Q: What does the starting design look like on its target? It is an antibody Fv against methylenetetrahydrofolate reductase from Alicyclobacillus herbarius.

Target: MLHFDKAIDRLRRKLDAGADFVMTQPMFDSRMFERIARATEAFGVPVSVGVMPLTSARNAQFLHNDVPGIRIPEHVQERMNAAPPEAAADDEGLRIAEALTAEALLHFNGIYLITPFLRYELTIQLTEFIRAAEGARRRA

Starting design: VH: QVQLVESGGGLVKPGGSLRLSCAASGFIFLLYEMTWIRQAPGQGLEWVSYISGLGSKIYYADSVKGRFTISRDNAKNSLFLQMNSLRVEDTAVYYCARLNIFYSLDVWGQGTTVTVSS VL: DIQMTQSPSSLSASVGDRVTITCRASQSFSSYLNWYQQKPGKAPKLLIYAASSLQSGVPSRFSGSGSGTDFTLTISSLQPEDFATYYCQQEGYYARLTFGQGTRLEIK

Backbone model:
């Protein structure tokens, strides 16, 4: 995939510049995690995955269409679009972010959090999940 | 080896109670949302309950709401279903199952049988 | 609430046949639908997720397709071990999982 190749190239350039670790762009497709991990296996430095909770269907569309380097997979966009009007769309966005965190920890050394502007409760919940997940992985 | 193992099923009279347990191993339990699914004899699959990884979100099928309580103990890698006020129509094999980001159940236990009869 | 209706409810087929099972949702909620195989006395097993993605370890003769309200599971060349009941499933609102009523496949 074109975006996959560009993501790997970006990470390689950071490594060639002498980085002691690399951090990905925000990731929304867990199917890419294993591929990126394999492609970066020879880097010899820690790789951390960026995780960003989506806050609405409109937010997902904006990121997908208007932010360079970010693609939201169709199944994620569909979940955000399908959220019932009476339900908080940010609950679905948090749920997706937690699932992405879970998958990322199977393949990468760490997670870094990208938080939406002024979403304190969402940020607190995701931070609590990430801390618990990293702790559980260390004990594993 | 990723594994889920249910226990606690048995024979109980209507109005009685049972507590089902599900022991998880081979994966980091708290990372995953969990479900209970049941299957009455000769029937299809029916969703019973859902719990998020840290237990902050919980949902129930209407048929069990108010009678069943799902919980998890992440320190013990265990999922539970407390079943109170049991009815004959609750007779089923109960499975615990792991939910993934595609809203699919990618790991199932072997099931535990609950029989509610007079 | 989403209701899932499978067709046919049962069928018999011979080894080597192409088999198609359909699943219809009562409303369009998501283009992602999951398929499970259940053999007698065993727990269900995930075959296809997200309408068309093959679960690891599942033979390539299984495939899924569809979107909106209409989805299909296809077995391209039926094998004796494919005798089972097949279920489709989606998640609806509030993490509710909805299963089709099942399709029993018998091998002649």
């Amino acid at each position: 995939m074109l975006h996959f190749d560009k993501a790997i190239d970006r990470l390689r350039r950071k490594l060639d510049a002498g980085a002691d670790f690399v951090m990905t762009q925000p990731m929304f497709d867990s199917r890419m995690f294993e591929r990126i991990a394999r492609a970066t296996e020879a880097f010899g430095v820690p790789v951390s995955v960026g995780v960003m909770p989506l806050t609405s269907a409109r937010n997902a569309q904006f990121l997908h269409n208007d932010v360079p380097g970010i693609r939201i997979p169709e199944h994620v966009q569909e979940r955000m679009n399908a959220a019932p009007p009476e339900a908080a769309a940010d609950d679905e966005g948090l749920r997706i972010a937690e699932a992405l965190t879970a998958e990322a920890l199977l393949h990468f050394n760490g997670i870094y959090l990208i938080t939406p502007f002024l979403r304190y409760e969402l940020t607190i919940q995701l931070t609590e999940f990430i801390r618990a997940a990293e702790g559980a992985r260390r004990r594993a | 080896q990723v594994q889920l193992v249910e226990s606690g099923g048995g024979l109980v009279k209507p109005g009685g109670s049972l507590r089902l347990s599900c022991a998880a191993s081979g994966f980091i339990f708290l990372l995953y949302e969990m479900t209970w699914i049941r299957q009455a004899p000769g029937q299809g699959l029916e969703w019973v309950s859902y719990i998020s990884g840290l237990g902050s979100k919980i949902y129930y099928a209407d048929s069990v709401k108010g009678r069943f309580t799902i919980s998890r103990d992440n320190a013990k890698n265990s999922l539970f279903l407390q079943m109170n006020s049991l009815r004959v129509e609750d007779t089923a094999v109960y499975y615990c199952a792991r939910l993934n980001i595609f809203y699919s159940l990618d790991v199932w236990g072997q099931g535990t049988t609950v029989t509610v009869s007079s | 609430d989403i209701q899932m209706t499978q067709s046919p409810s049962s069928l018999s087929a011979s080894v080597g046949d192409r088999v198609t099972i359909t699943c219809r949702a009562s409303q369009s909620f998501s283009s992602y639908l999951n398929w499970y195989q259940q053999k007698p006395g065993k727990a269900p097993k995930l075959l296809i997720y997200a309408a068309s993605s093959l679960q690891s370890g599942v033979p390539s003769r299984f495939s899924g397709s569809g979107s909106g309200t209409d989805f299909t599971l296809t077995i391209s060349s039926l094998q004796p071990e494919d005798f089972a009941t097949y279920y489709c499933q989606q998640e609806g609102y509030y993490a509710r999982l909805t299963f089709g009523q099942g399709t029993r496949l018998e091998i002649k």

A: All structures and binding outcomes here are computed, not measured. Numbering is sequential along each chain.

The Fv sits on a mostly helical surface. Heavy-chain Ile28, Leu30, Leu31 and Leu54 cover a patch around target Phe129, Ala133 and Ala136. Heavy-chain Glu33 and light-chain Glu91 pair with target Arg95, while CDR-H3 and the light chain surround target His75 and Arg79. Each round edits the best design so far, called the template.

Q: Does the heavy-chain S56R variant bind less or more avidly than the start?

A: More avidly, by prediction. In CDR-H2, Ser56 has no stable contact. Arginine reaches far enough to form a salt bridge with target Glu128, and it packs against and hydrogen-bonds to target Gln125, backbone included. These additions probably explain the gain. S56R enters the template.

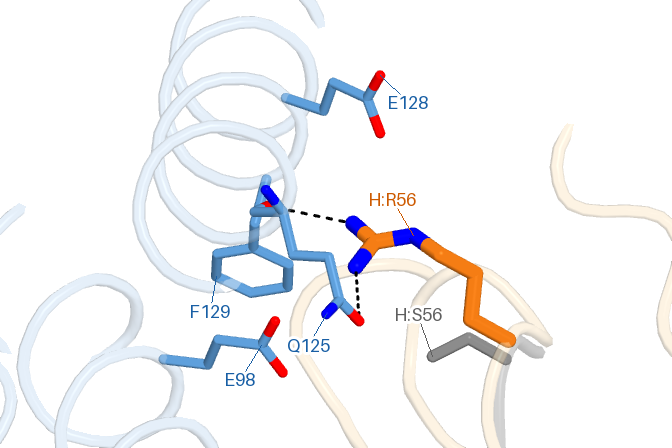
Heavy-chain S56R, with the old side chain gray, the new one orange, and target Gln125, Glu128 and Phe129 blue. Here and below, any dashes link polar atoms that lie close in one sampled model; some don't hold up in repeat predictions, and the text doesn't count them.

Q: With light-chain Y32L and G92S, would the binder hold on more firmly?

A: Yes, a firmer hold is predicted. In CDR-L1, Tyr32 rests on target His75, whereas Leu32 packs against both His75 and Arg79. In CDR-L3, Gly92 grazes target Arg79, and Ser92 has no lasting contact. The heavy-chain Ile101 backbone also gains a hydrogen bond to that arginine. A better fit there is plausible, though neither edit can take the credit alone. Both are kept.

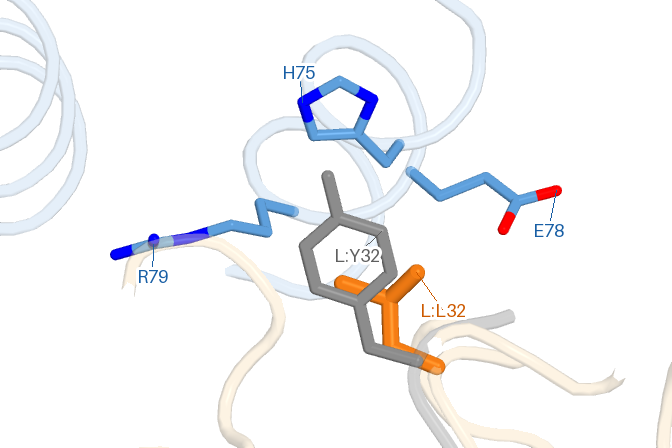
Light-chain Y32L beside target His75, Glu78 and Arg79.

Q: How does heavy-chain I28D compare with the template in affinity?

A: It is predicted to fall short. Ile28, in CDR-H1, lies against target Ala136, Arg137 and Ala140. Aspartate trades that packing for a salt bridge to Arg137, and heavy-chain Leu30 loses target Ala136. The charge pair apparently cannot repay the lost nonpolar contact, so Ile28 stays.

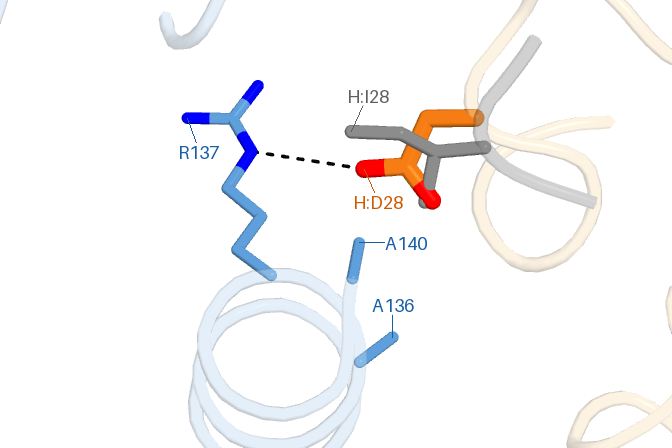
Heavy-chain I28D beside target Ala136, Arg137 and Ala140.

Q: In which direction do heavy-chain Y103L and light-chain F29R shift affinity?

A: Upward; predicted affinity rises. In CDR-H3, Leu103 keeps tyrosine's packing on target Arg79 but gives up its hydrogen bonds to Arg79 and Glu92. In CDR-L1, Phe29 only brushes target Ala82, while Arg29 packs against it and hydrogen-bonds to its backbone. Carbonyls near a helix end often make good partners for arginine. Heavy-chain Glu33 and Arg56 gain contacts too. The edits' shares cannot be separated, and both join the template.

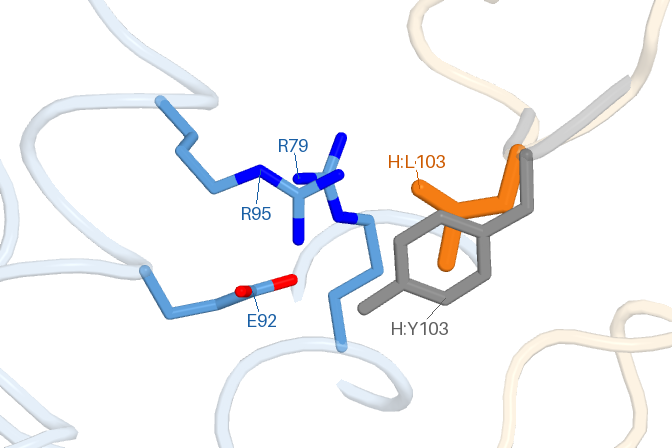
Heavy-chain Y103L with target Arg79, Glu92 and Arg95.

Q: Do light-chain L32S and Y94K do anything to binding at all?

A: Not really; the pair is predicted to be neutral. Ser32 gives up leucine's packing on target His75 and Arg79. In CDR-L3, Tyr94 rests on target Pro84, while Lys94 merely skims Asp91 and Glu92. New packing elsewhere, including light-chain Tyr93 on target Ala83, may compensate. The template is unchanged.

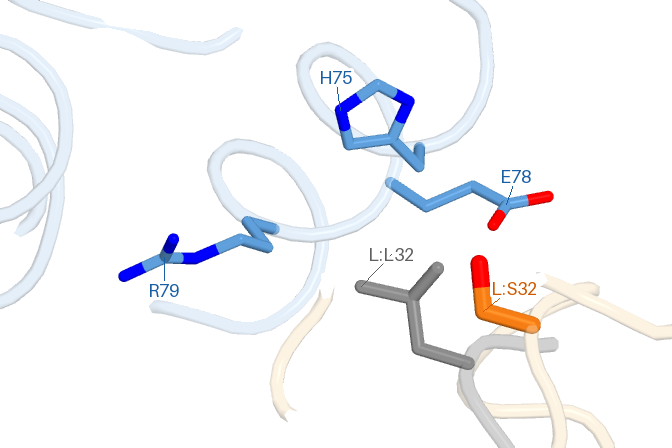
Light-chain L32S near target His75, Glu78 and Arg79.

Q: Does the light-chain S52K variant bind less or more avidly?

A: About equally, as modelled. Neither serine nor lysine engages the target steadily from this CDR-L2 position, which probably leaves the added charge little to do. The edit is not kept.

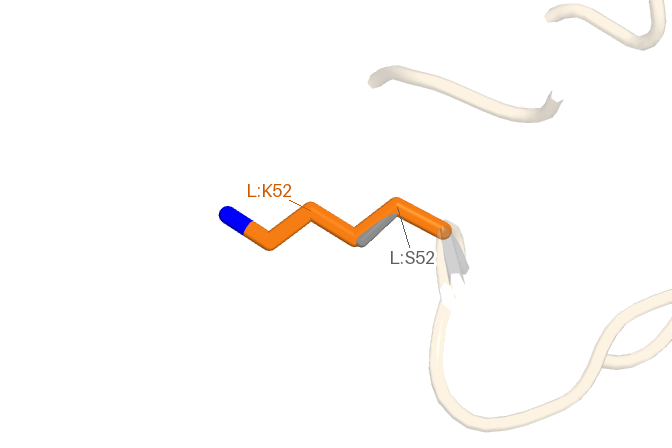
Light-chain S52K, with no target residue close enough to draw.

Q: Would heavy-chain I28R give a firmer hold?

A: No, the predicted hold is less firm. Arginine hydrogen-bonds to the backbone of target Ala133, but loses isoleucine's packing on Ala136 and Arg137 and brings positive charge close to the latter. Since both charges fare worse here, lost hydrophobic packing is the likely common cause. Ile28 remains.

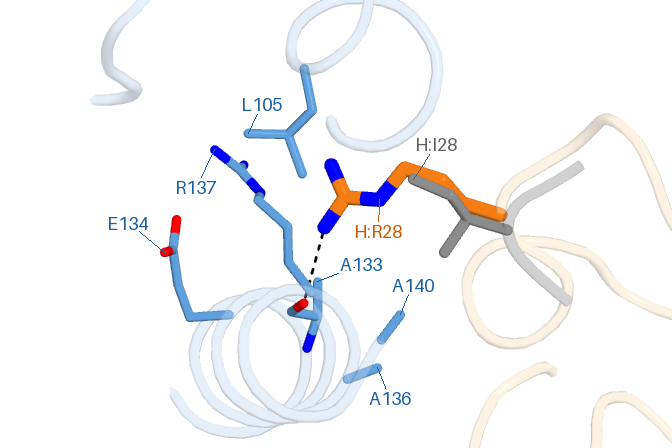
Heavy-chain I28R near target Ala133, Ala136 and Arg137.

Q: How does heavy-chain L103D with light-chain S31K compare with the template?

A: Its computed affinity falls short. Asp103 still packs against target Arg79 and adds salt bridges to Arg79 and Arg95, but sits near the like-charged target Glu92. In CDR-L1, Lys31 retains serine's backbone hydrogen bond to target Glu78, packs against it and pairs with target Glu74. Stripping water from the new charges may cost more than their pairing returns. Neither edit is kept.

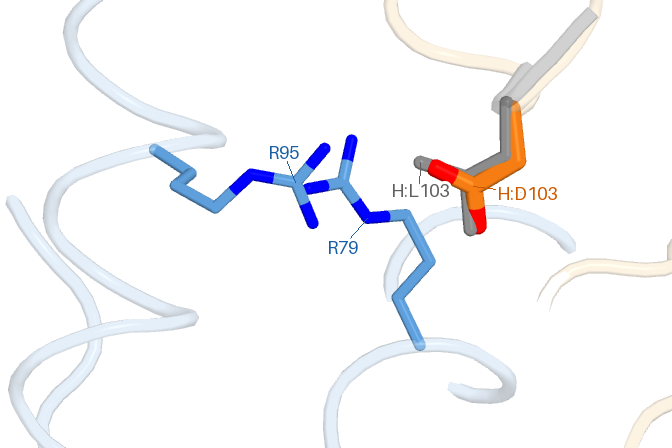
Heavy-chain L103D with target Arg79 and Arg95.

Q: Which way do heavy-chain I101V and light-chain R29S move affinity?

A: Downward, in the prediction. Ile101, in CDR-H3, contacts target His75, Ala99 and Leu100; the shorter valine packs only against Ala99, though its backbone bond to target Arg79 survives. Ser29 loses arginine's hydrogen bond to target Ala82 and hardly reaches it. Either shortening could be responsible, and both are dropped.

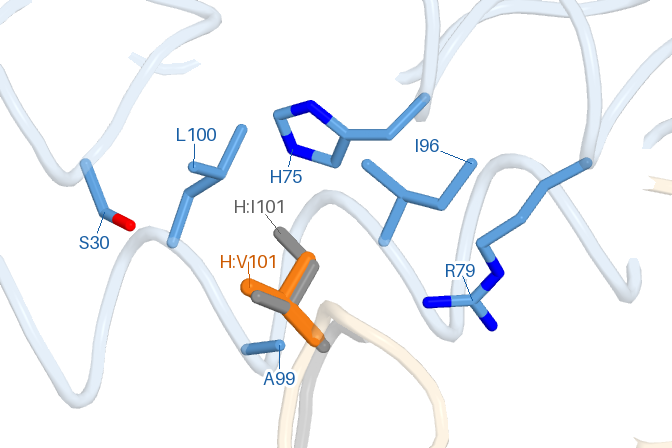
Heavy-chain I101V among target His75, Arg79, Ala99 and Leu100.

Q: Do heavy-chain E33W and L54W affect binding?

A: Yes, they are predicted to weaken it greatly. In the template, Glu33 of CDR-H1 forms a salt bridge with target Arg95, and Leu54 of CDR-H2 leans on target Phe129. The variant cannot be placed reliably, so its contacts are unknown. A lost charge pair and crowding by the tryptophans are only possible explanations. The template stands.

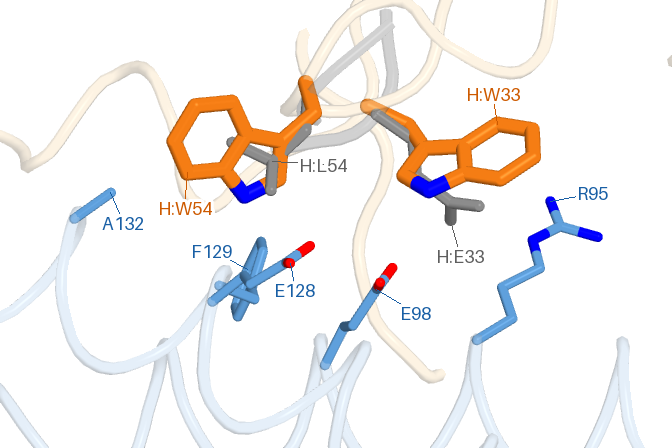
Heavy-chain E33W and L54W with target Arg95, Glu98 and Phe129.

Q: Is binding less or more avid with heavy-chain N100D?

A: It is expected to be about equally avid. Asparagine and aspartate alike only graze target Arg79 from this CDR-H3 position, and no salt bridge appears. Asn100 stays.

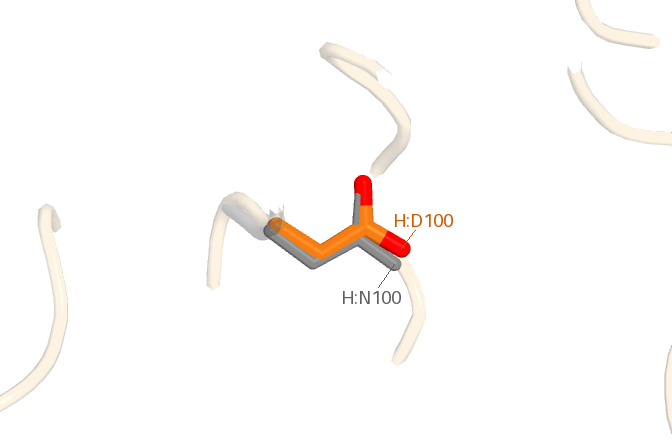
Heavy-chain N100D, with no target residue near enough to show.

Q: Would heavy-chain K57S and light-chain S30A tighten the hold?

A: No, it is modelled as about as firm as before. In CDR-H2, Ser57 loses lysine's salt bridge to target Asp91. In CDR-L1, Ala30 settles against target Glu78, which serine only skims. The effects may cancel, or both may be small. Neither edit carries forward.

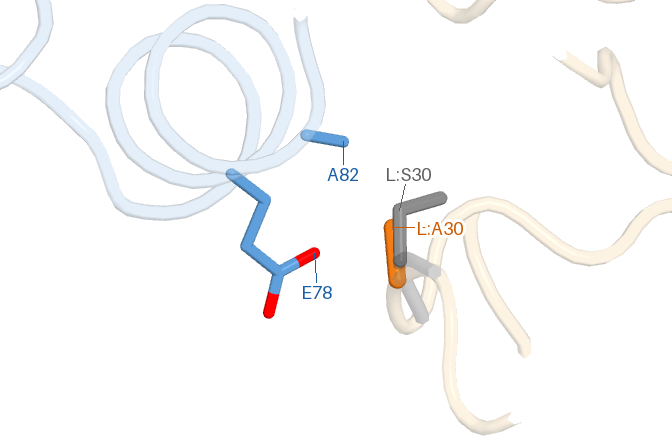
Light-chain S30A beside target Glu78 and Ala82.

Q: How does the variant with heavy-chain L31V and L103Y compare?

A: It closely matches the template in predicted affinity. In CDR-H1, Val31 preserves leucine's contacts with target Ala102, Phe129 and Ala133. Tyr103 regains its hydrogen bonds to target Arg79 and Glu92, yet the pair brings no net benefit. This hints that light-chain F29R mattered in the earlier gain, without isolating it. Both leucines stay.

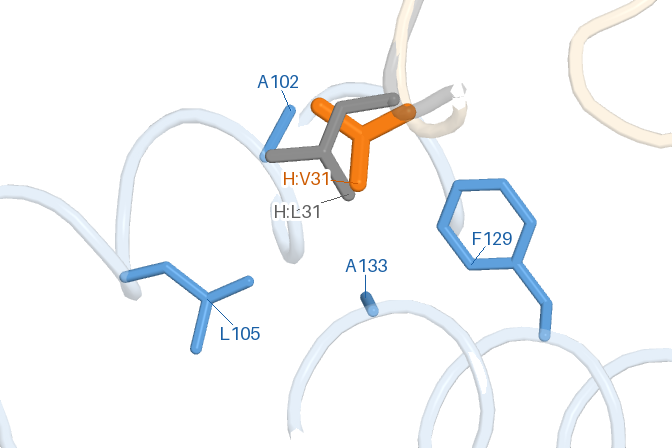
Heavy-chain L31V with target Ala102, Phe129 and Ala133.

Q: In which direction do light-chain R29Y and A95W shift affinity?

A: Downward; computed affinity drops. Tyr29 still lies against target Ala82 but lacks arginine's hydrogen bond to its backbone. In CDR-L3, Ala95 scarcely meets target Arg95, whereas Trp95 packs against it and target Asp91. Light-chain Ser31 also loses its backbone bond to target Glu78. The lost bonds may outweigh the added packing, but the cause could lie with either edit. Both are left out.

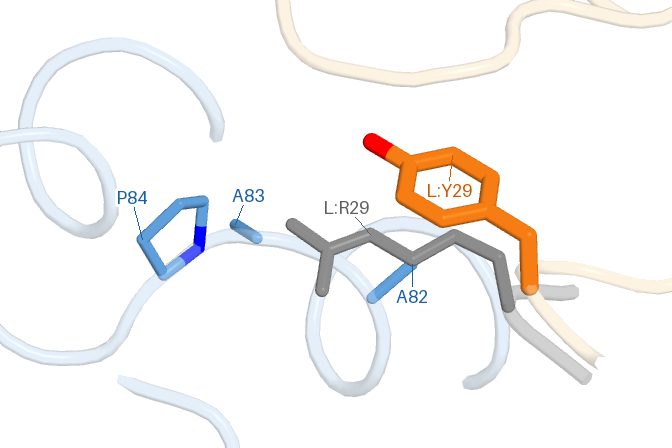
Light-chain R29Y near target Ala82, Ala83 and Pro84.

Q: Does heavy-chain L103D alone do anything to binding?

A: Yes, it weakens predicted binding greatly. Aspartate replaces leucine's packing on target Arg79 with salt bridges to Arg79 and Arg95. Other contacts vanish too, including heavy-chain Leu31 on target Phe129 and light-chain Tyr94 on target Pro84. Since leucine and tyrosine both serve here, the site seems to prefer a larger, uncharged side chain. The milder drop alongside light-chain S31K suggests that the lysine offsets some of the harm. Leu103 stays.

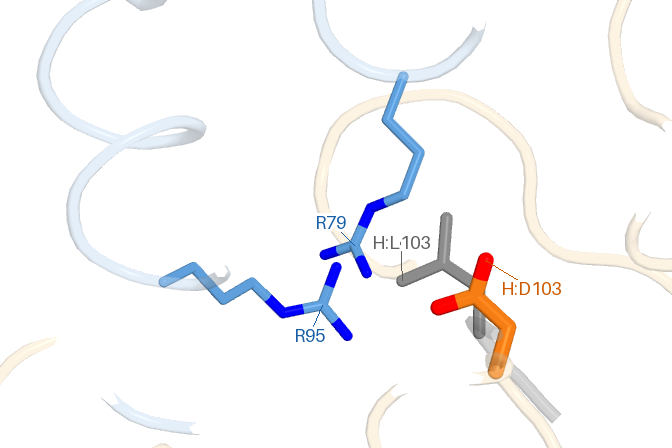
Heavy-chain L103D beside target Arg79 and Arg95.

Q: Which design comes out best overall?

A: The template carrying heavy-chain S56R and Y103L with light-chain F29R, Y32L and G92S. It is predicted to bind far better than the start, and its interface is modelled with confidence.

Final design: VH: QVQLVESGGGLVKPGGSLRLSCAASGFIFLLYEMTWIRQAPGQGLEWVSYISGLGRKIYYADSVKGRFTISRDNAKNSLFLQMNSLRVEDTAVYYCARLNIFLSLDVWGQGTTVTVSS VL: DIQMTQSPSSLSASVGDRVTITCRASQSRSSLLNWYQQKPGKAPKLLIYAASSLQSGVPSRFSGSGSGTDFTLTISSLQPEDFATYYCQQESYYARLTFGQGTRLEIK

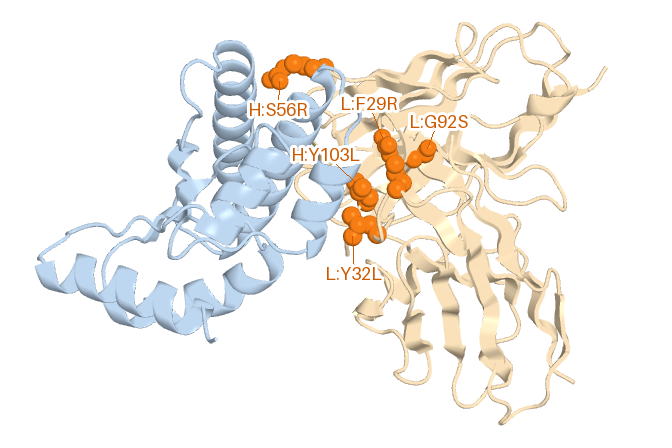
The final complex, with the target pale blue, the binder pale orange and side chains that differ from the start as orange spheres.

Q: What does this target want from a binder?

A: The predictions favor nonpolar packing on its helices, supported by long side chains that reach polar partners. On the heavy chain, that means isoleucine at 28, leucine or valine at 31, leucine or tyrosine at 103, and probably isoleucine at 101. Heavy-chain Arg56, reaching target Gln125 and Glu128, is the clearest single gain. Paired edits also support light-chain Arg29 at target Ala82 and, more tentatively, light-chain Leu32 and keeping heavy-chain Glu33 opposite target Arg95.

The predictions disfavor either charge at heavy-chain 28, aspartate at heavy-chain 103, and tryptophans together at heavy-chain 33 and 54. They favor a new salt bridge where it extends the interface, but not where it replaces hydrophobic packing.